The starting design is an 89-residue minibinder that lies against its target, an HTH LytTR-type domain-containing protein from Lactobacillaceae, mainly through two helices. The structures are computed rather than measured, and every effect on binding is a judgment drawn from a predicted interface.

Target sequence: MKVTYKQIDQSDTTVVVYARAQTDSVTNLIGYITEYNEGDNQIVIHENGRMSIIQISEIITVEVQNKDLTITTTSNIFHVRGALSKMMEKLTQHSFALVSQSATINLRYLDSLVASFSGTMTAHLKNGQQVAVSRRFVPLLRQRIKTLQTQK

Starting binder sequence: QDLDDFDFDDLEDDDGDNNMATYTSYLEFKQIYRNFKRNGHLSEDDIRLKRALRDFLLADTRLSARQRQQVADFDREIERHARREREAR

Predicted complex (target, then binder):
């Protein structure tokens, strides 16, 4: 499959799929593209009087401490206070998994899971982060990984 | 709709509390239920995920009695449907 980008003087992004026939593979591709929504793939935060737009696909971890959110992305770290509920609504529609009472990880950046003797695990992320997975969360994390694999 | 009225007015979030895991799990469970009501069906993987979320949530001491009952009611409805689908095969 070939994918090309062409810059055009047009406000809307358009995707056209050219294929000899609409096979199951082409139907799956169209379904994936149709569910894509650029507006639903962003969060807006306010930090120190600055507005920032964060792409959810670039978020690696979200951690909470004393009502402060630390959002780690591929390029930056952001700090947000008091905006938990609306951001979590958007994140639950994406491939995030809770690993503790105060942390969630984006499964797109999960490299490996390593078990410990205590029944906890350590998640190794593609950016080199290591995040502890509390014992209570291990069954839920495993199921979410399994679900993601079957959905591709 | 009733599911839209169940947003998080019942949770105290004015102090940005440490309920992130509870809140997120509860929201996700409700989203699976909304998908079930919209589509009339859940995949086997989504049923397994719903069960994992149910077990996590019902063991969570931070849920209110109302929220616990809602989780139990949604779970019962989904499991009844899943049983009927297995018996129809």
């Amino acid at each position: 499959m070939k994918v090309t980008y062409k810059q055009i003087d047009q406000s809307d992004t358009t995707v056209v799929v050219y294929a000899r026939a609409q096979t199951d593979s082409v139907t799956n591709l169209i379904g994936y593209i149709t569910e894509y929504n650029e507006g639903d793939n962003q969060i807006v935060i306010h930090e120190n009087g600055r507005m920032s737009i964060i792409q959810i696909s670039e978020i690696i971890t979200v951690e909470v401490q004393n009502k402060d959110l630390t959002i780690t992305t591929t390029s930056n770290i952001f700090h947000v206070r008091g905006a938990l509920s609306k951001m979590m609504e958007k994140l639950t529609q994406h491939s995030f998994a809770l690993v503790s009472q105060s942390a969630t990880i984006n499964l797109r950046y999960l490299d490996s899971l390593v078990a410990s003797f205590s029944g906890t695990m350590t998640a190794h992320l593609k950016n080199g982060q290591q995040v502890a997975v509390s014992r209570r969360f291990v069954p839920l994390l495993r199921q979410r990984i399994k679900t993601l694999q079957t959905q591709k | 709709q009733d599911l839209d009225d169940f947003d998080f007015d019942d949770l105290e979030d004015d102090d940005g509390d440490n309920n992130m895991a509870t809140y997120t799990s509860y929201l996700e469970f409700k989203q699976i239920y909304r998908n079930f009501k919209r589509n009339g069906h859940l995949s086997e993987d989504d049923i397994r995920l719903k069960r994992a979320l149910r077990d996590f949530l019902l063991a969570d001491t931070r849920l209110s009695a109302r929220q616990r009952q809602q989780v139990a009611d949604f779970d019962r409805e989904i499991e009844r449907h899943a049983r009927r689908e297995r018996e129809a095969r």

On the binder's first helix, Met20 sits among target residues Val64, Leu84, Met88, Ser102, Ala103 and Thr104, while Ala21 forms a backbone-to-backbone hydrogen bond with Gln101. The second helix follows a helical stretch of the target from Arg136 to Thr150, presenting Asp45, Arg48, Leu49, Ala52, Leu53 and Phe56. Mutations always refer to the binder, and each design is built on and compared with the reference, the best design up to that point.

The p.Asp15Glu + p.Arg62Asp design and the reference are predicted to bind about equally. Both positions lie in loops, where Asp15 only grazes the target's Lys67 and Arg62 its Gln101. Neither replacement keeps a steady contact, and such marginal encounters probably contribute little. The starting design remains the reference.

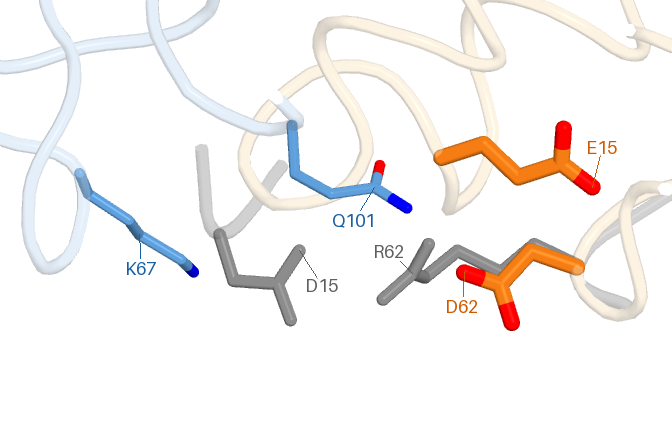
The p.Asp15Glu + p.Arg62Asp mutations near target Lys67 and Gln101, with old side chains in gray, new ones in orange and target residues in blue. In every panel, a dashed line is a polar contact in that particular model; a bond that most other predictions lack is treated as absent in the text.

The predicted affinity of p.Leu49Glu appears about the same as that of the reference. On the second helix, Leu49 rests against the target's Gln143 and Arg144. Glutamate keeps the Gln143 contact, forms a salt bridge with Arg144 and hydrogen-bonds to Thr147. These polar bonds may only repay the cost of removing water from a carboxylate and giving up leucine's packing. Leucine stays.

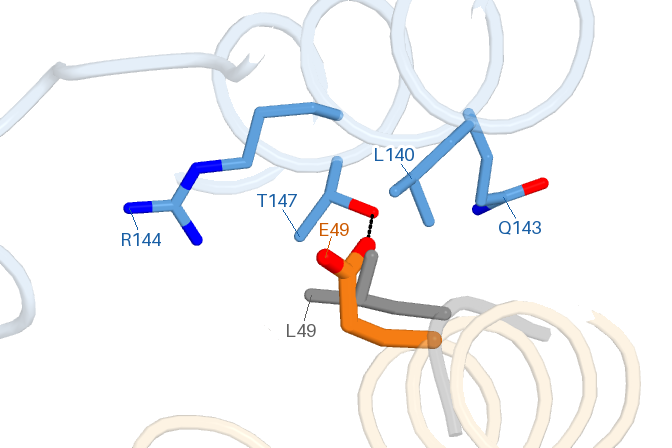
The p.Leu49Glu mutation with target Leu140, Gln143, Arg144 and Thr147.

With p.Ala52Leu, the result is a predicted tighter binder than the reference. Alanine, on the second helix, reaches only the target's Gln143, whereas leucine also meets Pro139 and Leu140. Covering this nonpolar patch plausibly outweighs the accompanying loss of two links to target Arg136, a backbone hydrogen bond from binder Phe56 and a salt bridge from binder Asp60. This design becomes the reference.

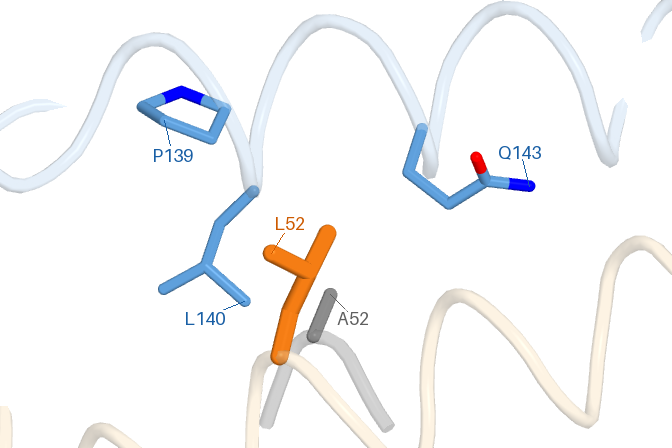
The p.Ala52Leu mutation with target Pro139, Leu140 and Gln143.

For the binder carrying p.Asp45Thr, predicted association is less favorable than for the reference. Asp45, early in the second helix, makes a salt bridge with the target's Lys146 and a hydrogen bond to Thr150. Threonine retains the backbone hydrogen bond to Gln143 and leans on Thr147, but loses both of those interactions. The carboxylate seems well suited to this polar, positively charged spot, and it is kept.

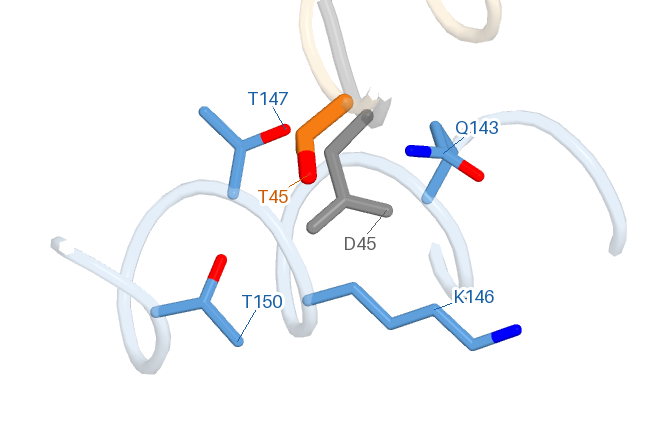
The p.Asp45Thr mutation with target Gln143, Lys146, Thr147 and Thr150.

Set against the reference, p.Leu52Arg is expected to bind more weakly. Arginine still touches the target's Pro139 and Gln143 but no longer Leu140, and binder Asp45 loses its hold on Gln143 and Lys146. A positive charge is probably a poor match for a nonpolar patch on a helix already rich in arginine and lysine. Leu52 is retained.

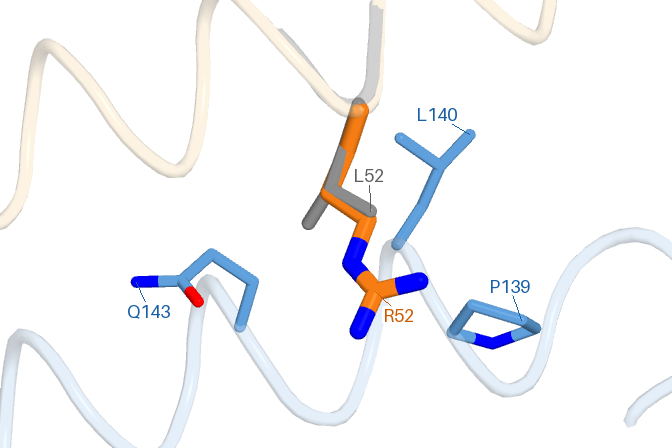
The p.Leu52Arg mutation with target Pro139, Leu140 and Gln143, the old binder laid onto the new pose.

The p.Leu27Thr design seems to match the reference in computed affinity. Leu27, on the first helix, lies against the target's Met88, Glu89 and Thr92, and the smaller threonine gives up only Met88. That contact appears dispensable, but the mutation offers no gain and is not adopted.

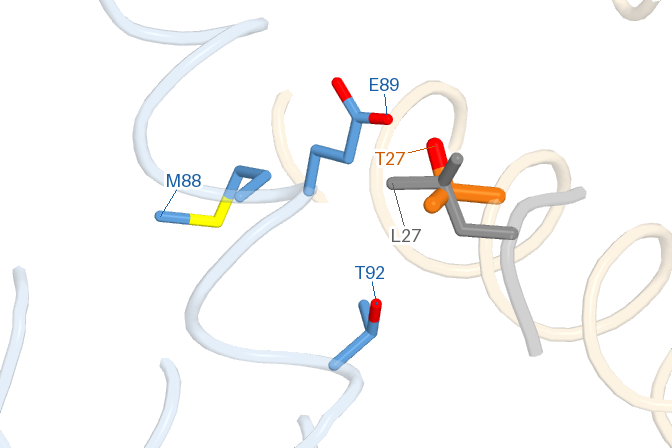
The p.Leu27Thr mutation with target Met88, Glu89 and Thr92.

Combining p.Leu52Ile + p.Leu53Lys gives a far looser predicted binder than the reference. Both leucines normally contact the target's Leu140, with Leu52 also covering Pro139 and Gln143. The new design cannot be placed reliably on the target, so there are no new contacts to interpret. Isoleucine's branching close to the backbone could fit poorly, or lysine could bring charge onto nonpolar surface, but the two effects cannot be separated. Both leucines stay.

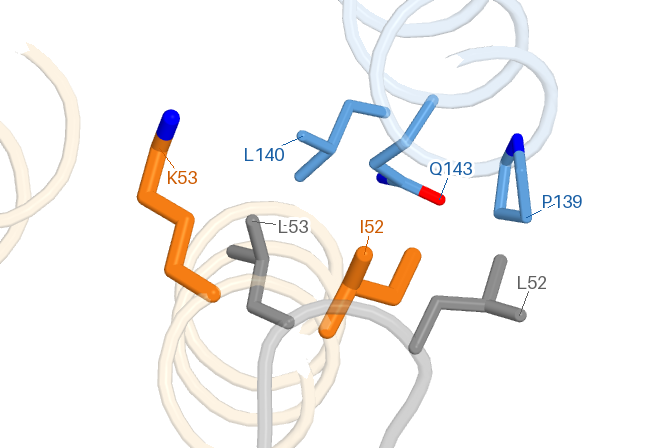
The p.Leu52Ile + p.Leu53Lys mutations with target Pro139, Leu140 and Gln143.

With p.Leu49Tyr in place, modelled association is favored over that of the reference. Tyrosine preserves leucine's packing against the target's Gln143 and Arg144 and extends it to Leu140, while binder Asp45 gains a backbone hydrogen bond to Thr147. A broad ring can cover both a leucine and the hydrocarbon stems of polar residues, which may explain why it achieves what glutamate does not. This design is the new reference.

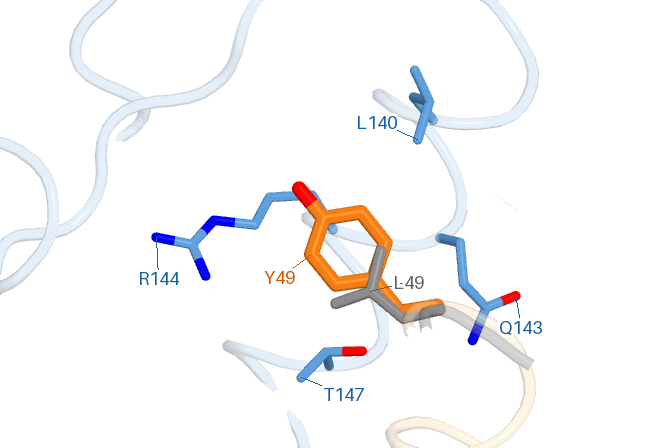
The p.Leu49Tyr mutation with target Leu140, Gln143, Arg144 and Thr147, the old binder laid onto the new pose.

In the comparison of p.Asp17Ser + p.Glu28Gln with the reference, the new design is predicted to bind more tightly. Loop position 17 merely trades a glancing contact with the target's Asn66 for one with Val64. On the first helix, Glu28 by now only brushes Thr92, Phe96 and Arg144, whereas glutamine hydrogen-bonds to the Phe96 backbone. Binder Tyr23 also gains packing on Leu84. An amide can donate a hydrogen bond where a carboxylate cannot, but neither mutation is tested alone, so the credit belongs to the pair. Both are carried forward.

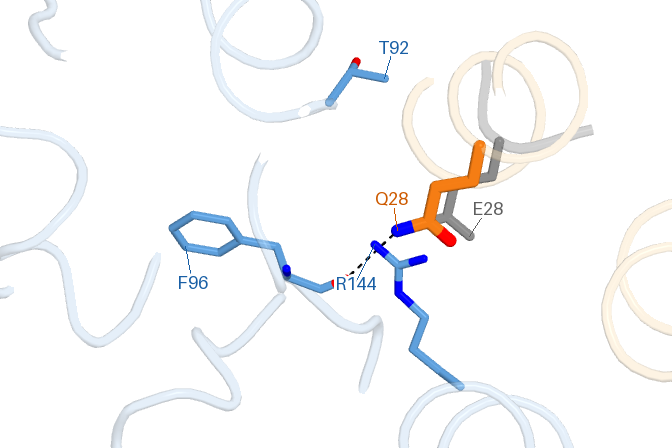
The p.Glu28Gln mutation with target Thr92, Phe96 and Arg144.

The computed affinity of p.Phe8Ala + p.Tyr49Asp appears far lower than that of the reference. In a binder loop, Phe8 rests on the target's Ser85, which alanine scarcely reaches. Asp49 hydrogen-bonds to Gln143 and Thr147 but abandons Leu140 and Arg144. The binder shifts, parting its Leu52 from Leu140 and its Gln28 from the Phe96 backbone. This design alone cannot show which lost ring matters more, and it is set aside.

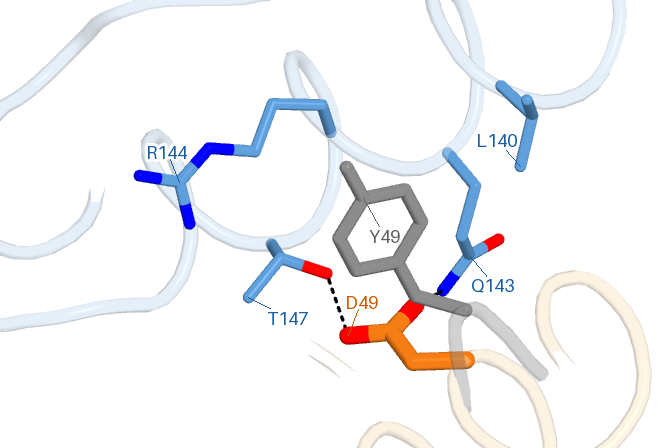
The p.Tyr49Asp mutation with target Leu140, Gln143, Arg144 and Thr147.

The pair p.Phe8Asp + p.Asn18Glu yields a binder predicted to be about as tight as the reference. Asp8 has no steady contact in place of phenylalanine's packing on target Ser85, and loop residue 18 skims Gln101 before and after. The ring at position 8 therefore seems expendable, which points to position 49 in the preceding design. The reference is unchanged.

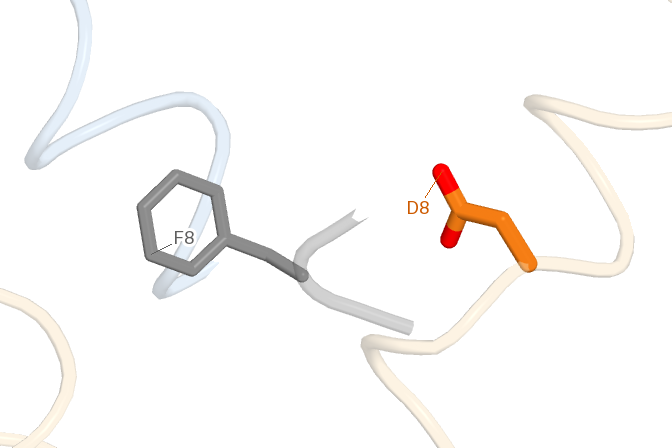
The p.Phe8Asp mutation, with the old binder laid onto the new pose and no target residue close enough to be drawn.

For the binder carrying p.Arg48Lys, predicted association is on par with the reference. Either side chain on the second helix lies against the target's Gln143 and holds a positive charge near Lys146. The exchange preserves both the packing and the possible repulsion, and arginine stays.

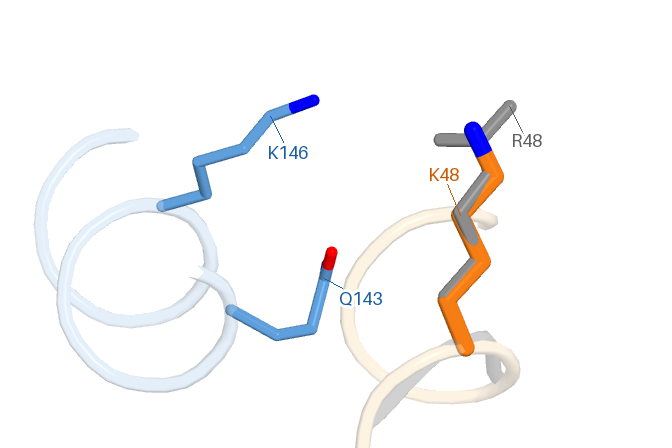
The p.Arg48Lys mutation with target Gln143 and Lys146.

Between p.Asp46Glu and the reference, little difference in binding is predicted. Asp46, on the second helix, hardly reaches the target's Thr147 and Gln151, while the longer glutamate hydrogen-bonds to Gln151. At the edge of an interface, such a bond probably competes with water and adds little. The mutation is not kept.

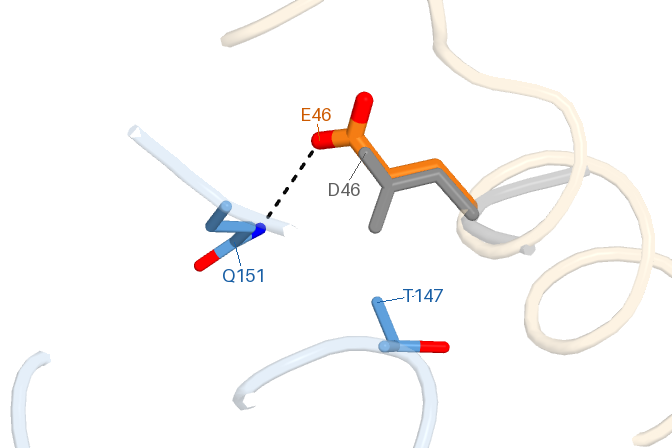
The p.Asp46Glu mutation with target Thr147 and Gln151.

The modelled affinity of p.Ser43Thr appears level with that of the reference. Ser43, in the loop before the second helix, has no lasting target contact, and threonine only brushes Thr150. An added methyl group seems to cover too little surface here to matter, and serine remains.

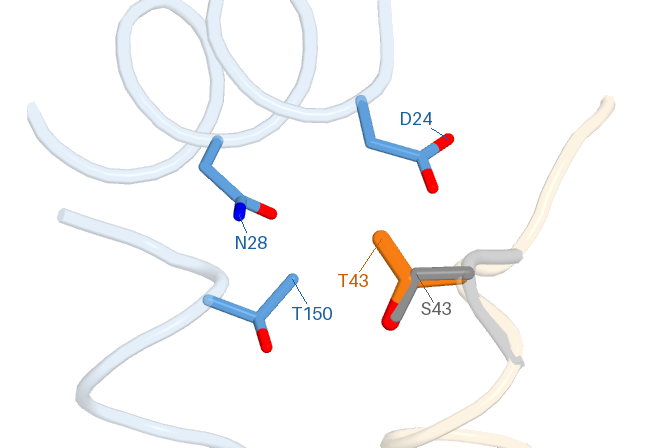
The p.Ser43Thr mutation with target Asp24, Asn28 and Thr150, the old binder laid onto the new pose.

On its own, p.Asn18Glu gives a binder expected to be about as tight as the reference. Asparagine's faint contact with target Gln101 disappears, and glutamate finds no steady partner. This agrees with the earlier paired design in suggesting a tolerant loop position. The reference stands.

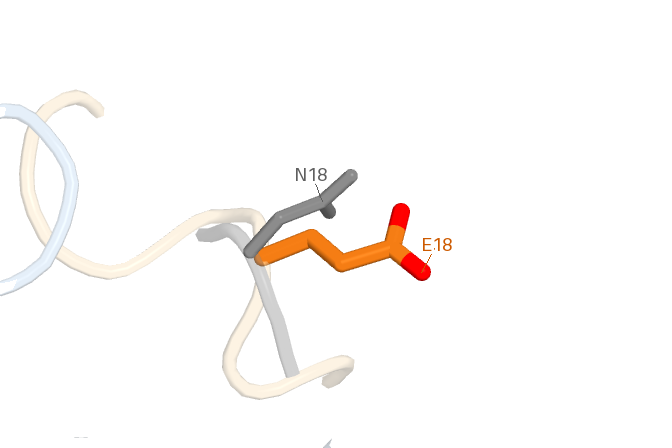
The p.Asn18Glu mutation, with no target residue close enough to be drawn.

For the binder carrying p.Met20Glu, predicted association is strongly disfavored relative to the reference. Met20 fills a largely nonpolar pocket formed by the target's Val62 to Val64, Leu84, Met88 and Ser102 to Thr104. Glutamate instead lies against Ala83 and Leu84, hydrogen-bonding to Ser85 and the nearby backbone. The binder shifts, breaking the bonds from its Ala21 to Gln101 and its Gln28 to Phe96. The pocket probably cannot accommodate a charge, and leaving it appears to unseat the first helix. Methionine is retained.

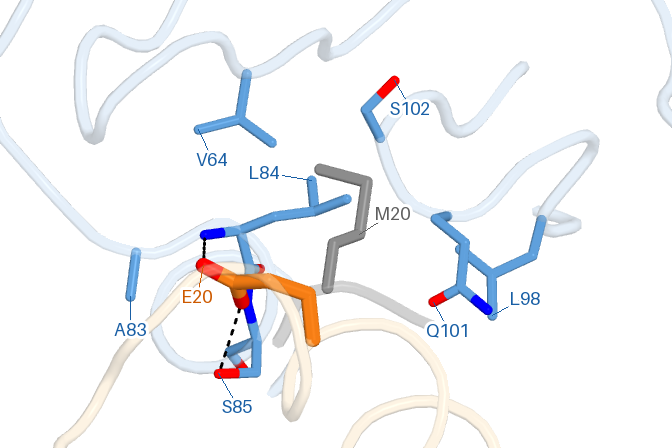
The p.Met20Glu mutation with target Val64, Ala83, Leu84, Ser85, Leu98, Gln101 and Ser102.

Measured against the reference by prediction, p.Met20Gly + p.Asn35Lys binds far more weakly. Glycine has no side chain to put in the pocket, while Lys35, further along the first helix, just grazes target Gln151 where asparagine had no steady contact. The binder again moves and loses the same bonds from Ala21 and Gln28. The resemblance to p.Met20Glu suggests that the vacated pocket is responsible, although a share for Lys35 cannot be excluded. Neither mutation is kept.

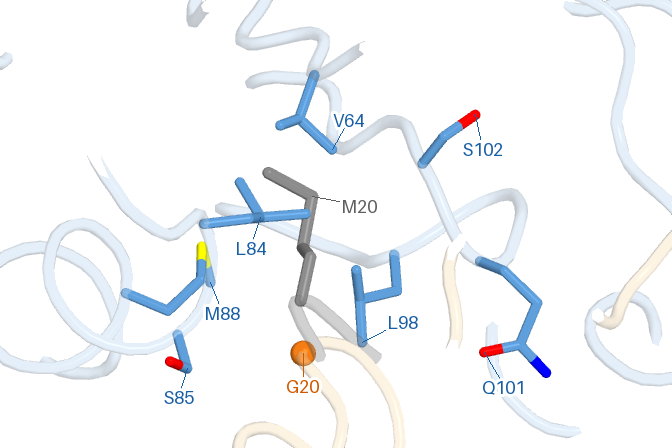
The p.Met20Gly mutation with target Val64, Leu84, Ser85, Met88, Leu98, Gln101 and Ser102.

The predicted affinity of p.Tyr49Asp alone is far below that of the reference. Of tyrosine's contacts with the target's Leu140, Gln143 and Arg144, aspartate keeps only Gln143, and the hydrogen bonds from binder Gln28 to Phe96 and Asp45 to Gln143 are lost. This mutation thus suffices for a large predicted loss without p.Phe8Ala. Charge alone is an unlikely explanation, since glutamate earlier matched leucine here. Aspartate is probably too short either to cover the surface or to pair with Arg144. Tyrosine stays.

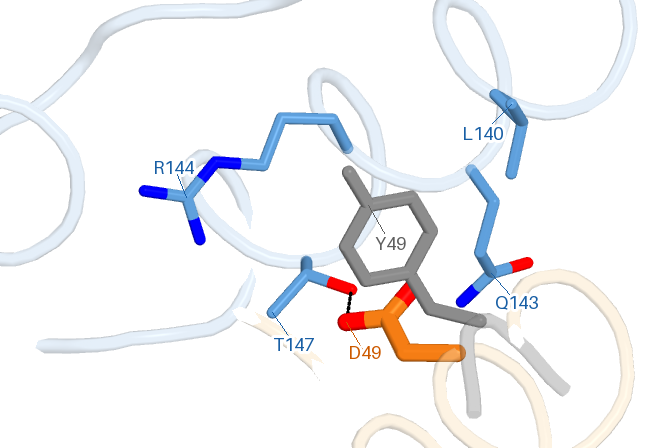
The p.Tyr49Asp mutation with target Leu140, Gln143, Arg144 and Thr147.

The best design overall is p.Asp17Ser + p.Glu28Gln + p.Leu49Tyr + p.Ala52Leu. It is predicted to bind far better than the starting design, and its interface is modelled with confidence.

Final binder sequence: QDLDDFDFDDLEDDDGSNNMATYTSYLQFKQIYRNFKRNGHLSEDDIRYKRLLRDFLLADTRLSARQRQQVADFDREIERHARREREAR

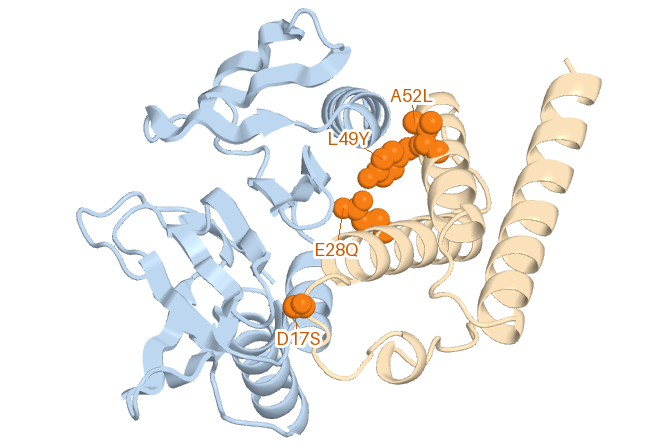
The final complex, with the target in pale blue, the binder in pale orange and the side chains that differ from the start as orange spheres.

The predictions favor a binder that covers two nonpolar regions of this target. On the first helix, they favor methionine at position 20, filling the pocket around the target's Val64, Leu84 and Met88, with binder Ala21 bonded to the Gln101 backbone. Glutamine at 28, which reaches the Phe96 backbone, is favored in combination with serine at 17. On the second helix, they favor tyrosine at 49 and leucine at 52, which join Leu53 and Phe56 around the target's Leu140, and aspartate at 45 facing Lys146 and Thr150.

The predictions argue against charging or emptying the pocket at binder position 20, and against aspartate at 49, arginine at 52, threonine at 45 and the combination of isoleucine at 52 with lysine at 53. The mutations tried at positions 8, 15, 18, 27, 43, 46, 48 and 62 appear tolerated but bring no predicted gain. Extra polar bonds do not reliably help, and the clearest gains from single mutations come from larger hydrophobic side chains that reach the target's Leu140.